Student: A loop proline sits in the binding site of this target, a bacterial cupin. How does the starting nanobody meet it?

Target: MHDRPKAIPTRQVSNERVIVTEWRFAPGAETGWHIHQHDYVVVPQTDGQLLLETTQGNRESQLHAGSSYAGLKGVEHNVVNATDHEVVFIEVEIL

Starting nanobody: EVQLVESGGGVVQPGGSLRLSCAASGFISDPNLMYWYRQAAGIERELIASIGSGGTTYYVDSVKGRFTISRDNSENTMYLQMNSLRAEDTGLYYCAALEFSTVGGRRTLDSYWGQGTLVTVSS

A model of the two together, with the target as the first chain:
């Protein structure tokens, strides 16, 4: 049995320029391994802490509500909510 | 090795209540999360509630206000109080735990699962 909770993606915008997805993480929830196909911006809606599992080892990222940051096409990781509360962020992919 | 054992399942009428217990044997490192999941026939397991080692609770919307998760860290036991039960609450209820440990300066995640206790809500 390998089931961590799954983060819930909700598509908010999908057009020729951007894809906007809300990611909602129960405590300990994960996205699953993925490779980003586009440059992206993360806009946290809650404070939180993510554990980023990568091919080069695990890293931590602190989220501060309203404090956006960017990521690059090609990043490969699994994202885990490393807290005991719900974490929510908006992911904006730039096409 | 950590083992999780659920108990308290049974048959109950709609509107009734049950209290589930999950006893953990062995050591679970802090911080950790404990969970209740349920699985109805033909459906994937779904998370319903979690509680952190510090007591912070989380509930999915379908059980908020009806279910209460709690834990007694001194007895290594987690509970789920289920009130106002409905037919759709019928299923196999699993206890699970997620342990955040540090190995070689890196955080790792280990999970543990019980075997389930059956809850049937029927008239």
């Amino acid at each position: 049995m390998h089931d961590r909770p799954k983060a819930i993606p909700t598509r908010q915008v999908s057009n020729e320029r951007v894809i906007v997805t809300e990611w909602r993480f129960a405590p300990g929830a994960e996205t699953g391994w993925h490779i980003h196909q586009h440059d992206y911006v993360v806009v946290p809606q809650t404070d939180g802490q993510l554990l980023l599992e990568t091919t080069q080892g695990n890293r931590e990222s602190q989220l501060h509500a309203g404090s956006s940051y960017a990521g690059l096409k090609g990043v490969e990781h699994n994202v885990v909510n490393a807290t005991d509360h719900e974490v929510v962020f908006i992911e904006v992919e730039i096409l | 090795e950590v083992q999780l054992v659920e108990s308290g399942g049974g048959v109950v009428q709609p509107g009734g209540s049950l209290r589930l217990s999950c006893a953990a044997s062995g050591f679970i490192s802090d911080p950790n999360l404990m969970y209740w999941y349920r699985q109805a026939a033909g459906i994937e397991r779904e998370l319903i509630a979690s509680i952190g080692s510090g007591g912070t609770t989380y509930y999915v919307d379908s059980v908020k206000g009806r279910f209460t998760i709690s834990r007694d860290n001194s007895e290594n036991t987690m509970y789920l109080q289920m009130n106002s039960l409905r037919a759709e609450d019928t299923g196999l209820y699993y206890c699970a735990a997620l342990e955040f440990s540090t190995v070689g300066g890196r955080r790792t995640l280990d999970s543990y699962w019980g075997q389930g206790t059956l809850v049937t809500v029927s008239s």

Tutor: With each chain numbered sequentially, that is the target's Pro27. The binder's Leu33 and Tyr58 rest against it, and Tyr35 hydrogen-bonds to its backbone. All structures and outcomes here are computed rather than measured, so they may be mistaken.

Student: What does serine in place of Thr56, in the binder's CDR2, do?

Tutor: That variant is inferior by the score. Threonine both touches and hydrogen-bonds to the target's Asp84. Serine keeps the hydroxyl, so the missing methyl may matter, but the variant cannot be placed reliably on the target.

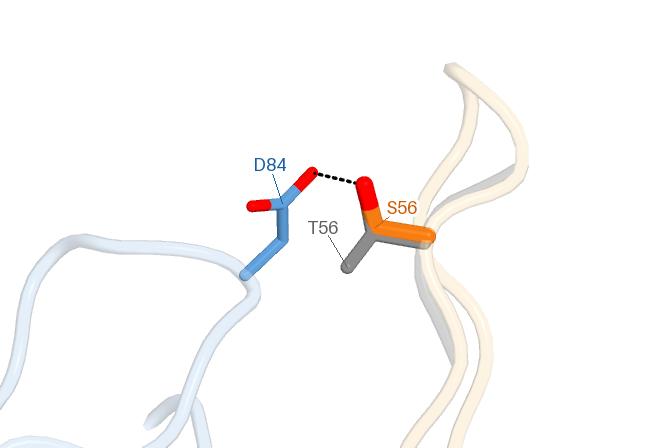
Serine (orange) in place of Thr56 (gray), with the target's Asp84 in blue. These views use one predicted model apiece and draw its polar contacts as dashes; only those that persist from model to model count as bonds in the text.

Student: And aspartate in place of Pro31, in CDR1?

Tutor: It is superior by the score and becomes the best design so far. Neither residue makes lasting contact with the target, so the contacts do not explain the gain.

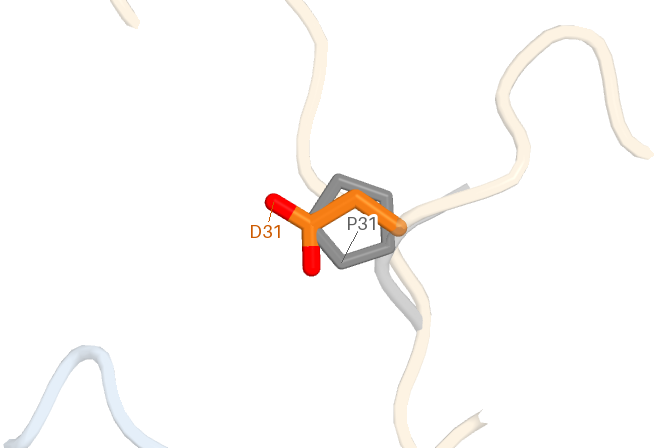
Aspartate in place of Pro31, with no target residue near enough to draw.

Student: What about glutamate in place of Arg106, in CDR3?

Tutor: This too is superior by the score, and is carried forward. Arginine only grazes the target's Gly57 and Asn58, whereas glutamate lies against both and hydrogen-bonds to the Asn58 backbone. Elsewhere, binder Leu98 reaches target Arg4, and binder Arg107 leaves target Leu51. The benefit may come simply from removing a long, positive side chain that fits poorly.

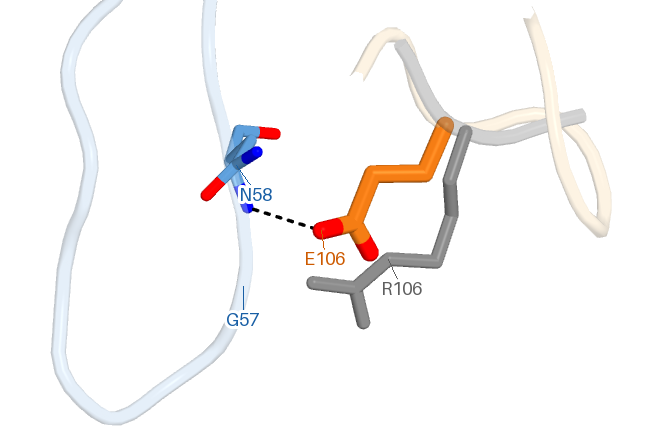
Glutamate in place of Arg106, beside the target's Gly57 and Asn58.

Student: How does histidine in place of Leu109, in the same loop, fare?

Tutor: By the score it is inferior. Leucine nestles against the target's Arg4, Leu51 and Val80. Histidine trades Val80 for a hydrogen bond to the target's Glu53, which perhaps does not repay putting a polar ring in a partly greasy spot.

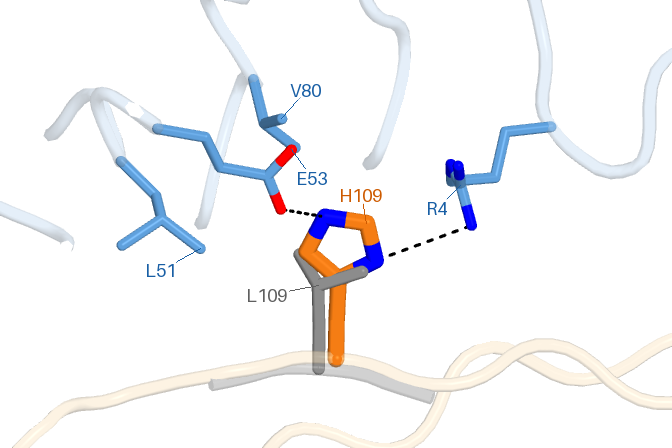
Histidine in place of Leu109, among the target's Arg4, Leu51, Glu53 and Val80.

Student: What happens with lysine in place of Gly52, in CDR2?

Tutor: The variant is far inferior by the score. Glycine hardly reaches the target's Asp84. Lysine presses against it without forming a salt bridge, and binder Leu33 loses its own contact there, though binder Tyr37 gains one with target Pro5. A long side chain probably crowds this space.

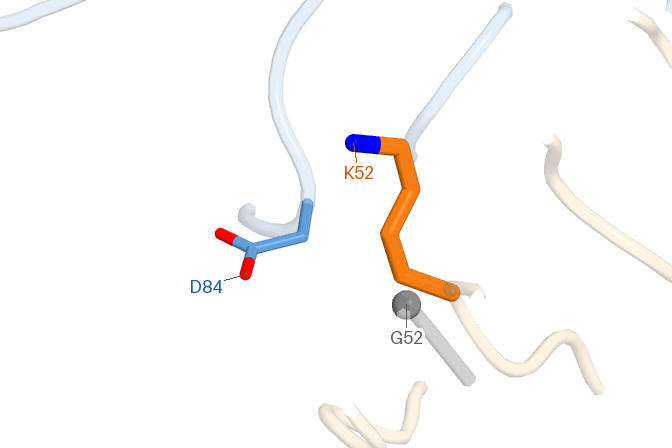
Lysine in place of Gly52, near the target's Asp84.

Student: And threonine in place of Tyr58, also in CDR2?

Tutor: It is far inferior by the score. Tyrosine spans the target's Ala26, Pro27 and Glu86, while threonine reaches only Pro27, and binder Glu106 slips off target Gly57. A short side chain apparently cannot cover what the broad ring does.

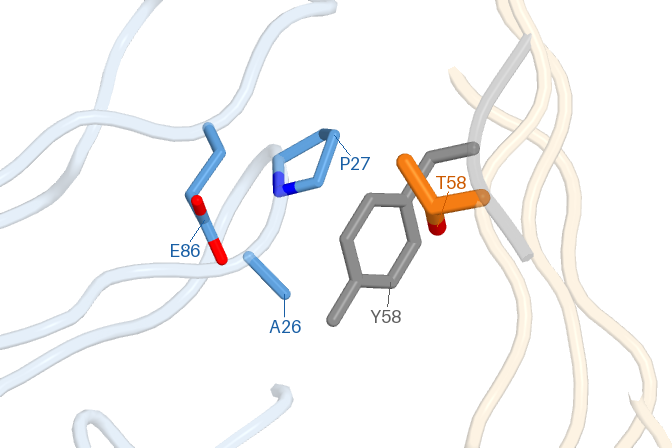
Threonine in place of Tyr58, with the target's Ala26, Pro27 and Glu86.

Student: What of leucine in place of Tyr58?

Tutor: Again the variant is far inferior by the score. No dependable arrangement of the complex emerges, so its contacts are unknown. Aromatic rings stack well on proline, and greasiness alone may be no substitute.

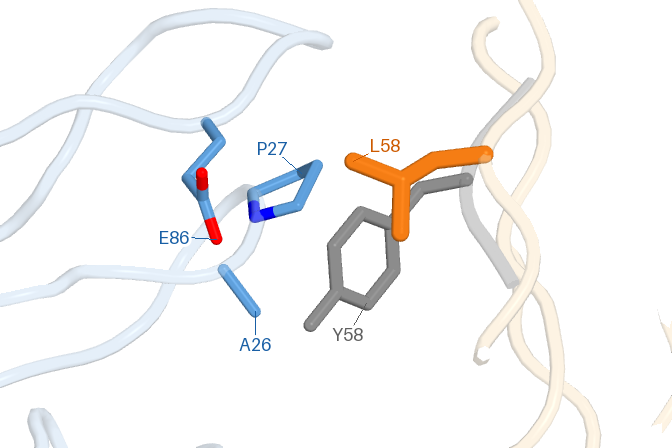
Leucine in place of Tyr58, with the target's Ala26, Pro27 and Glu86.

Student: How about alanine in place of Leu109?

Tutor: That is superior by the score, and alanine joins Asp31 and Glu106 in the best design so far. Leucine's packing against the target's Arg4, Leu51 and Val80 gives way to a hydrogen bond between alanine's backbone and Arg4, while binder Glu106 loses touch with target Gly57. A small residue may let the main chain settle closer than leucine or histidine allows.

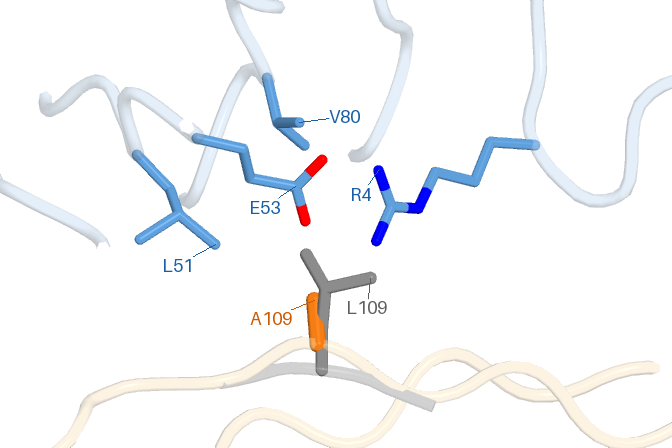
Alanine in place of Leu109, among the target's Arg4, Leu51, Glu53 and Val80.

Student: What does leucine in place of Phe100, in CDR3, give?

Tutor: A variant that is inferior by the score. Phenylalanine sits against the target's Ala82, which leucine merely brushes, probably for lack of reach. The binder's Arg45 also loses contact with the target's Met1.

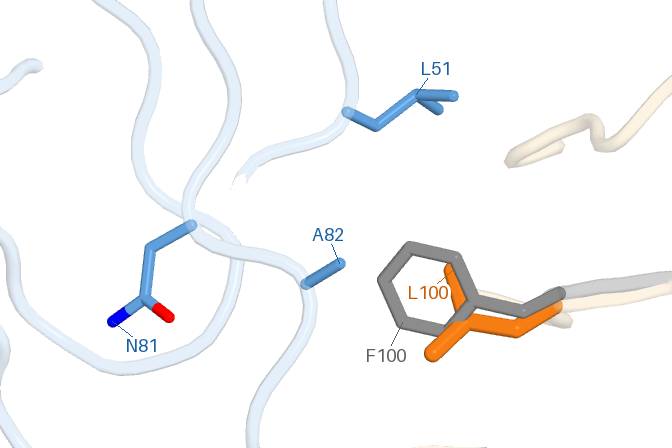
Leucine in place of Phe100, near the target's Leu51, Asn81 and Ala82.

Student: And tyrosine in place of Phe100?

Tutor: It is also inferior by the score. The ring stays on the target's Ala82 and adds a hydrogen bond to the Asn81 backbone. Binder Glu106 regains target Gly57, but binder Tyr58 loses target Glu86. Accommodating the hydroxyl may shift the binder at a cost elsewhere.

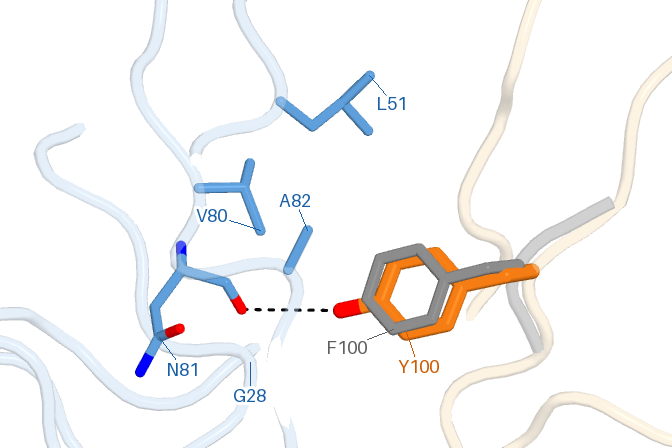
Tyrosine in place of Phe100, with the target's Gly28, Leu51, Val80, Asn81 and Ala82.

Student: Suppose CDR3 takes arginine in place of Ser101, arginine in place of Thr102 and valine in place of Thr108?

Tutor: The combination is superior by the score, and all three replacements are kept. Arg102 forms a salt bridge with the target's Glu60, where threonine has no stable partner. Position 101 still makes no regular contact, and Val108, like threonine, skims the target's Leu51 and Asn58. Binder Glu106 recovers target Gly57 but gives up a hydrogen bond to Asn58. The salt bridge is a plausible contributor, though no replacement is tested alone.

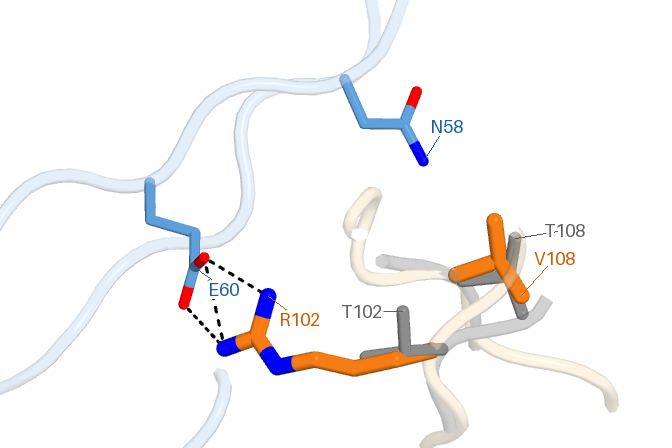
Valine in place of Thr108 and arginine in place of Thr102, with the target's Asn58 and Glu60.

Student: What about leucine in place of Tyr58, together with asparagine in place of Leu98 and histidine in place of Arg102 in CDR3?

Tutor: By the score, that variant is far inferior. It alters residues that meet the target around Pro27, at Arg4 and Gly28, and at Glu60, and it has no trustworthy modelled fit. Leu58 is already damaging alone, but the others' shares cannot be separated here.

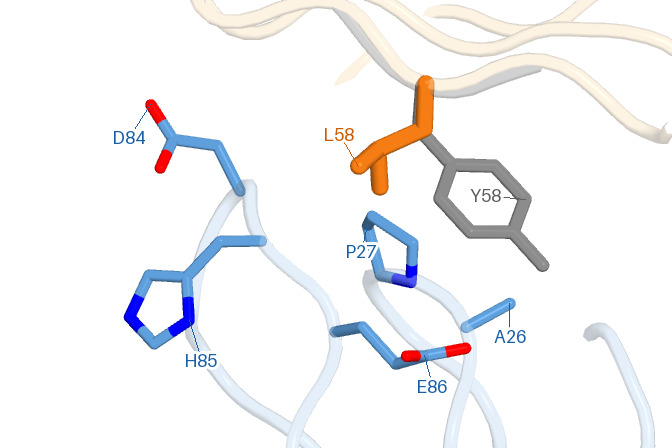
Leucine in place of Tyr58, laid onto the earlier design's pose, with the target's Ala26, Pro27, Asp84, His85 and Glu86.

Student: How does threonine in place of Phe100 compare?

Tutor: It is far inferior by the score. Threonine loses the target's Ala82 and finds no other steady partner. Binder Ser111 lets go of target Asp3, although binder Arg107 picks up target Leu51 and the Ala82 backbone. Taken with leucine and tyrosine, this suggests that a plain aromatic ring suits the position.

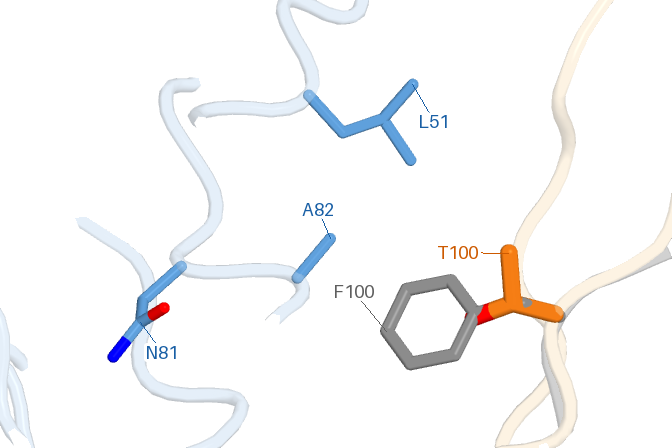
Threonine in place of Phe100, near the target's Leu51, Asn81 and Ala82.

Student: And asparagine in place of Glu106?

Tutor: The two are about level by the score, so glutamate stays. Asparagine loses the packing on the target's Gly57 and the hydrogen bond to the Asn58 backbone, keeping only a faint touch on Asn58. Those contacts therefore seem to count for little.

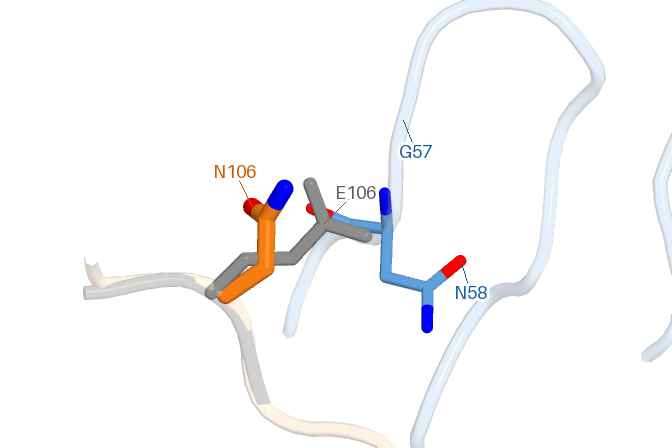
Asparagine in place of Glu106, beside the target's Gly57 and Asn58.

Student: What comes of arginine in place of Thr56, methionine in place of Tyr58 and, in CDR3, alanine in place of Arg107?

Tutor: Together they are inferior by the score. Arg56 swaps threonine's hydrogen bond for a salt bridge with the target's Asp84 and also touches His85. Met58 holds the target's Pro27 and Glu86 but loses Ala26. Ala107 keeps its backbone hydrogen bond to the target's Asn58 and still touches Glu60, but forfeits the salt bridge there and a hydrogen bond to Gln49. The losses seem to outweigh the gains, with no single replacement clearly responsible.

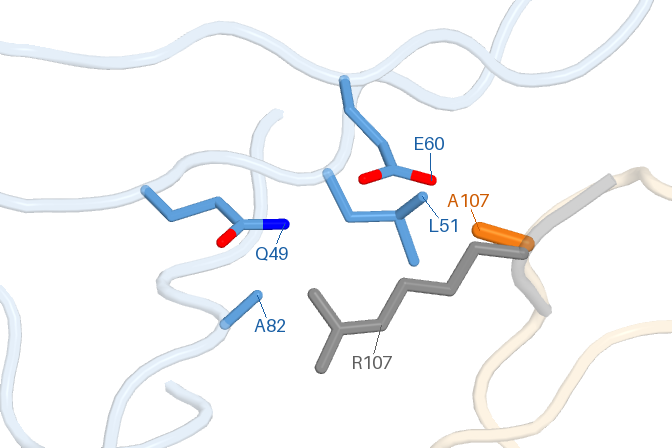
Alanine in place of Arg107, with the target's Gln49, Leu51, Glu60 and Ala82.

Student: What does asparagine in place of Leu98 do alone?

Tutor: It is far inferior by the score. Leucine lies against the target's Arg4 and Gly28. Asparagine instead hydrogen-bonds to the Gly28 backbone, and binder Arg107 gains a bond to the backbone of target Ala82. Polar groups must shed water to make such bonds, which may be why these fail to make up for the nonpolar packing.

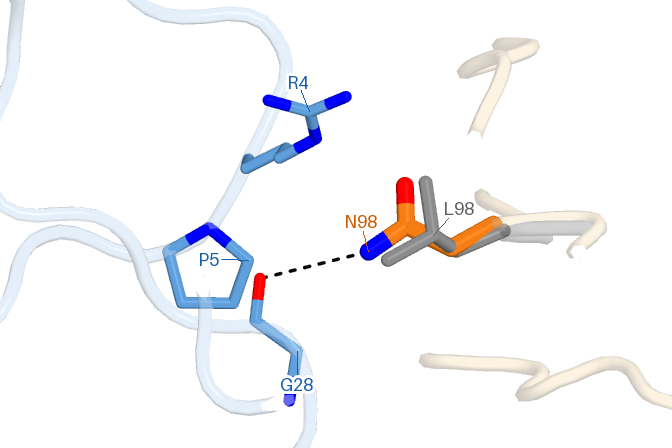
Asparagine in place of Leu98, near the target's Arg4, Pro5 and Gly28.

Student: And phenylalanine in place of Ser111, in CDR3?

Tutor: It is roughly equal by the score, and serine remains. Serine touches the target's Asp3 and hydrogen-bonds to its backbone, while phenylalanine leans on Asp3 and Arg4. The wider contact may just offset the lost bond.

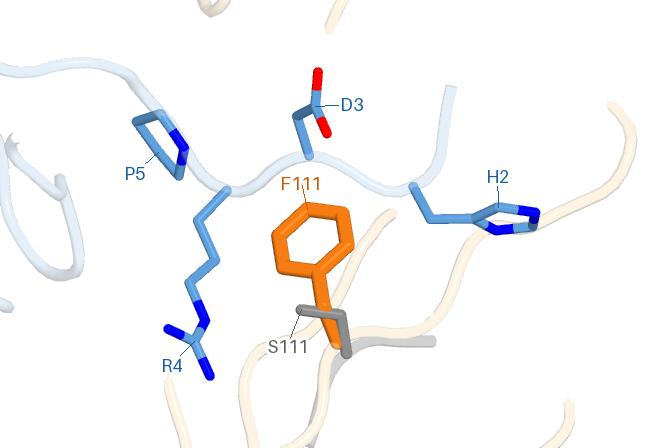
Phenylalanine in place of Ser111, with the target's His2, Asp3, Arg4 and Pro5.

Student: Which design is best overall?

Tutor: The one carrying Asp31, Arg101, Arg102, Glu106, Val108 and Ala109, which is far superior to the start by the score and has a confidently predicted interface.

Its sequence: EVQLVESGGGVVQPGGSLRLSCAASGFISDDNLMYWYRQAAGIERELIASIGSGGTTYYVDSVKGRFTISRDNSENTMYLQMNSLRAEDTGLYYCAALEFRRVGGERVADSYWGQGTLVTVSS

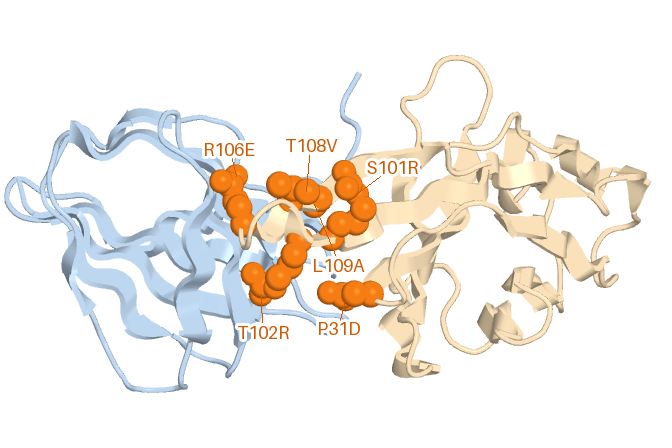
The whole final complex, target in pale blue and binder in pale orange, with side chains that differ from the start as orange spheres.

Student: So what does this target want from a binder?

Tutor: The predictions favor tyrosine at binder position 58 across the target's Ala26, Pro27 and Glu86, phenylalanine at 100 on Ala82, and nonpolar leucine at 98 against Arg4 and Gly28. Beside the target's Asp84 they prefer threonine at 56 and glycine at 52, and near Arg4 a small residue at 109. Arginines at 102 and 107 pair with the target's Glu60, though their support comes only from combined replacements. Aspartate is preferred to proline at 31, and positions 106 and 111 allow some variety.

The predictions argue against arginine at 106, bulk at 52 or 109, losing the ring at 58 or 100, and assuming that a new hydrogen bond at 98 or 100 pays for itself.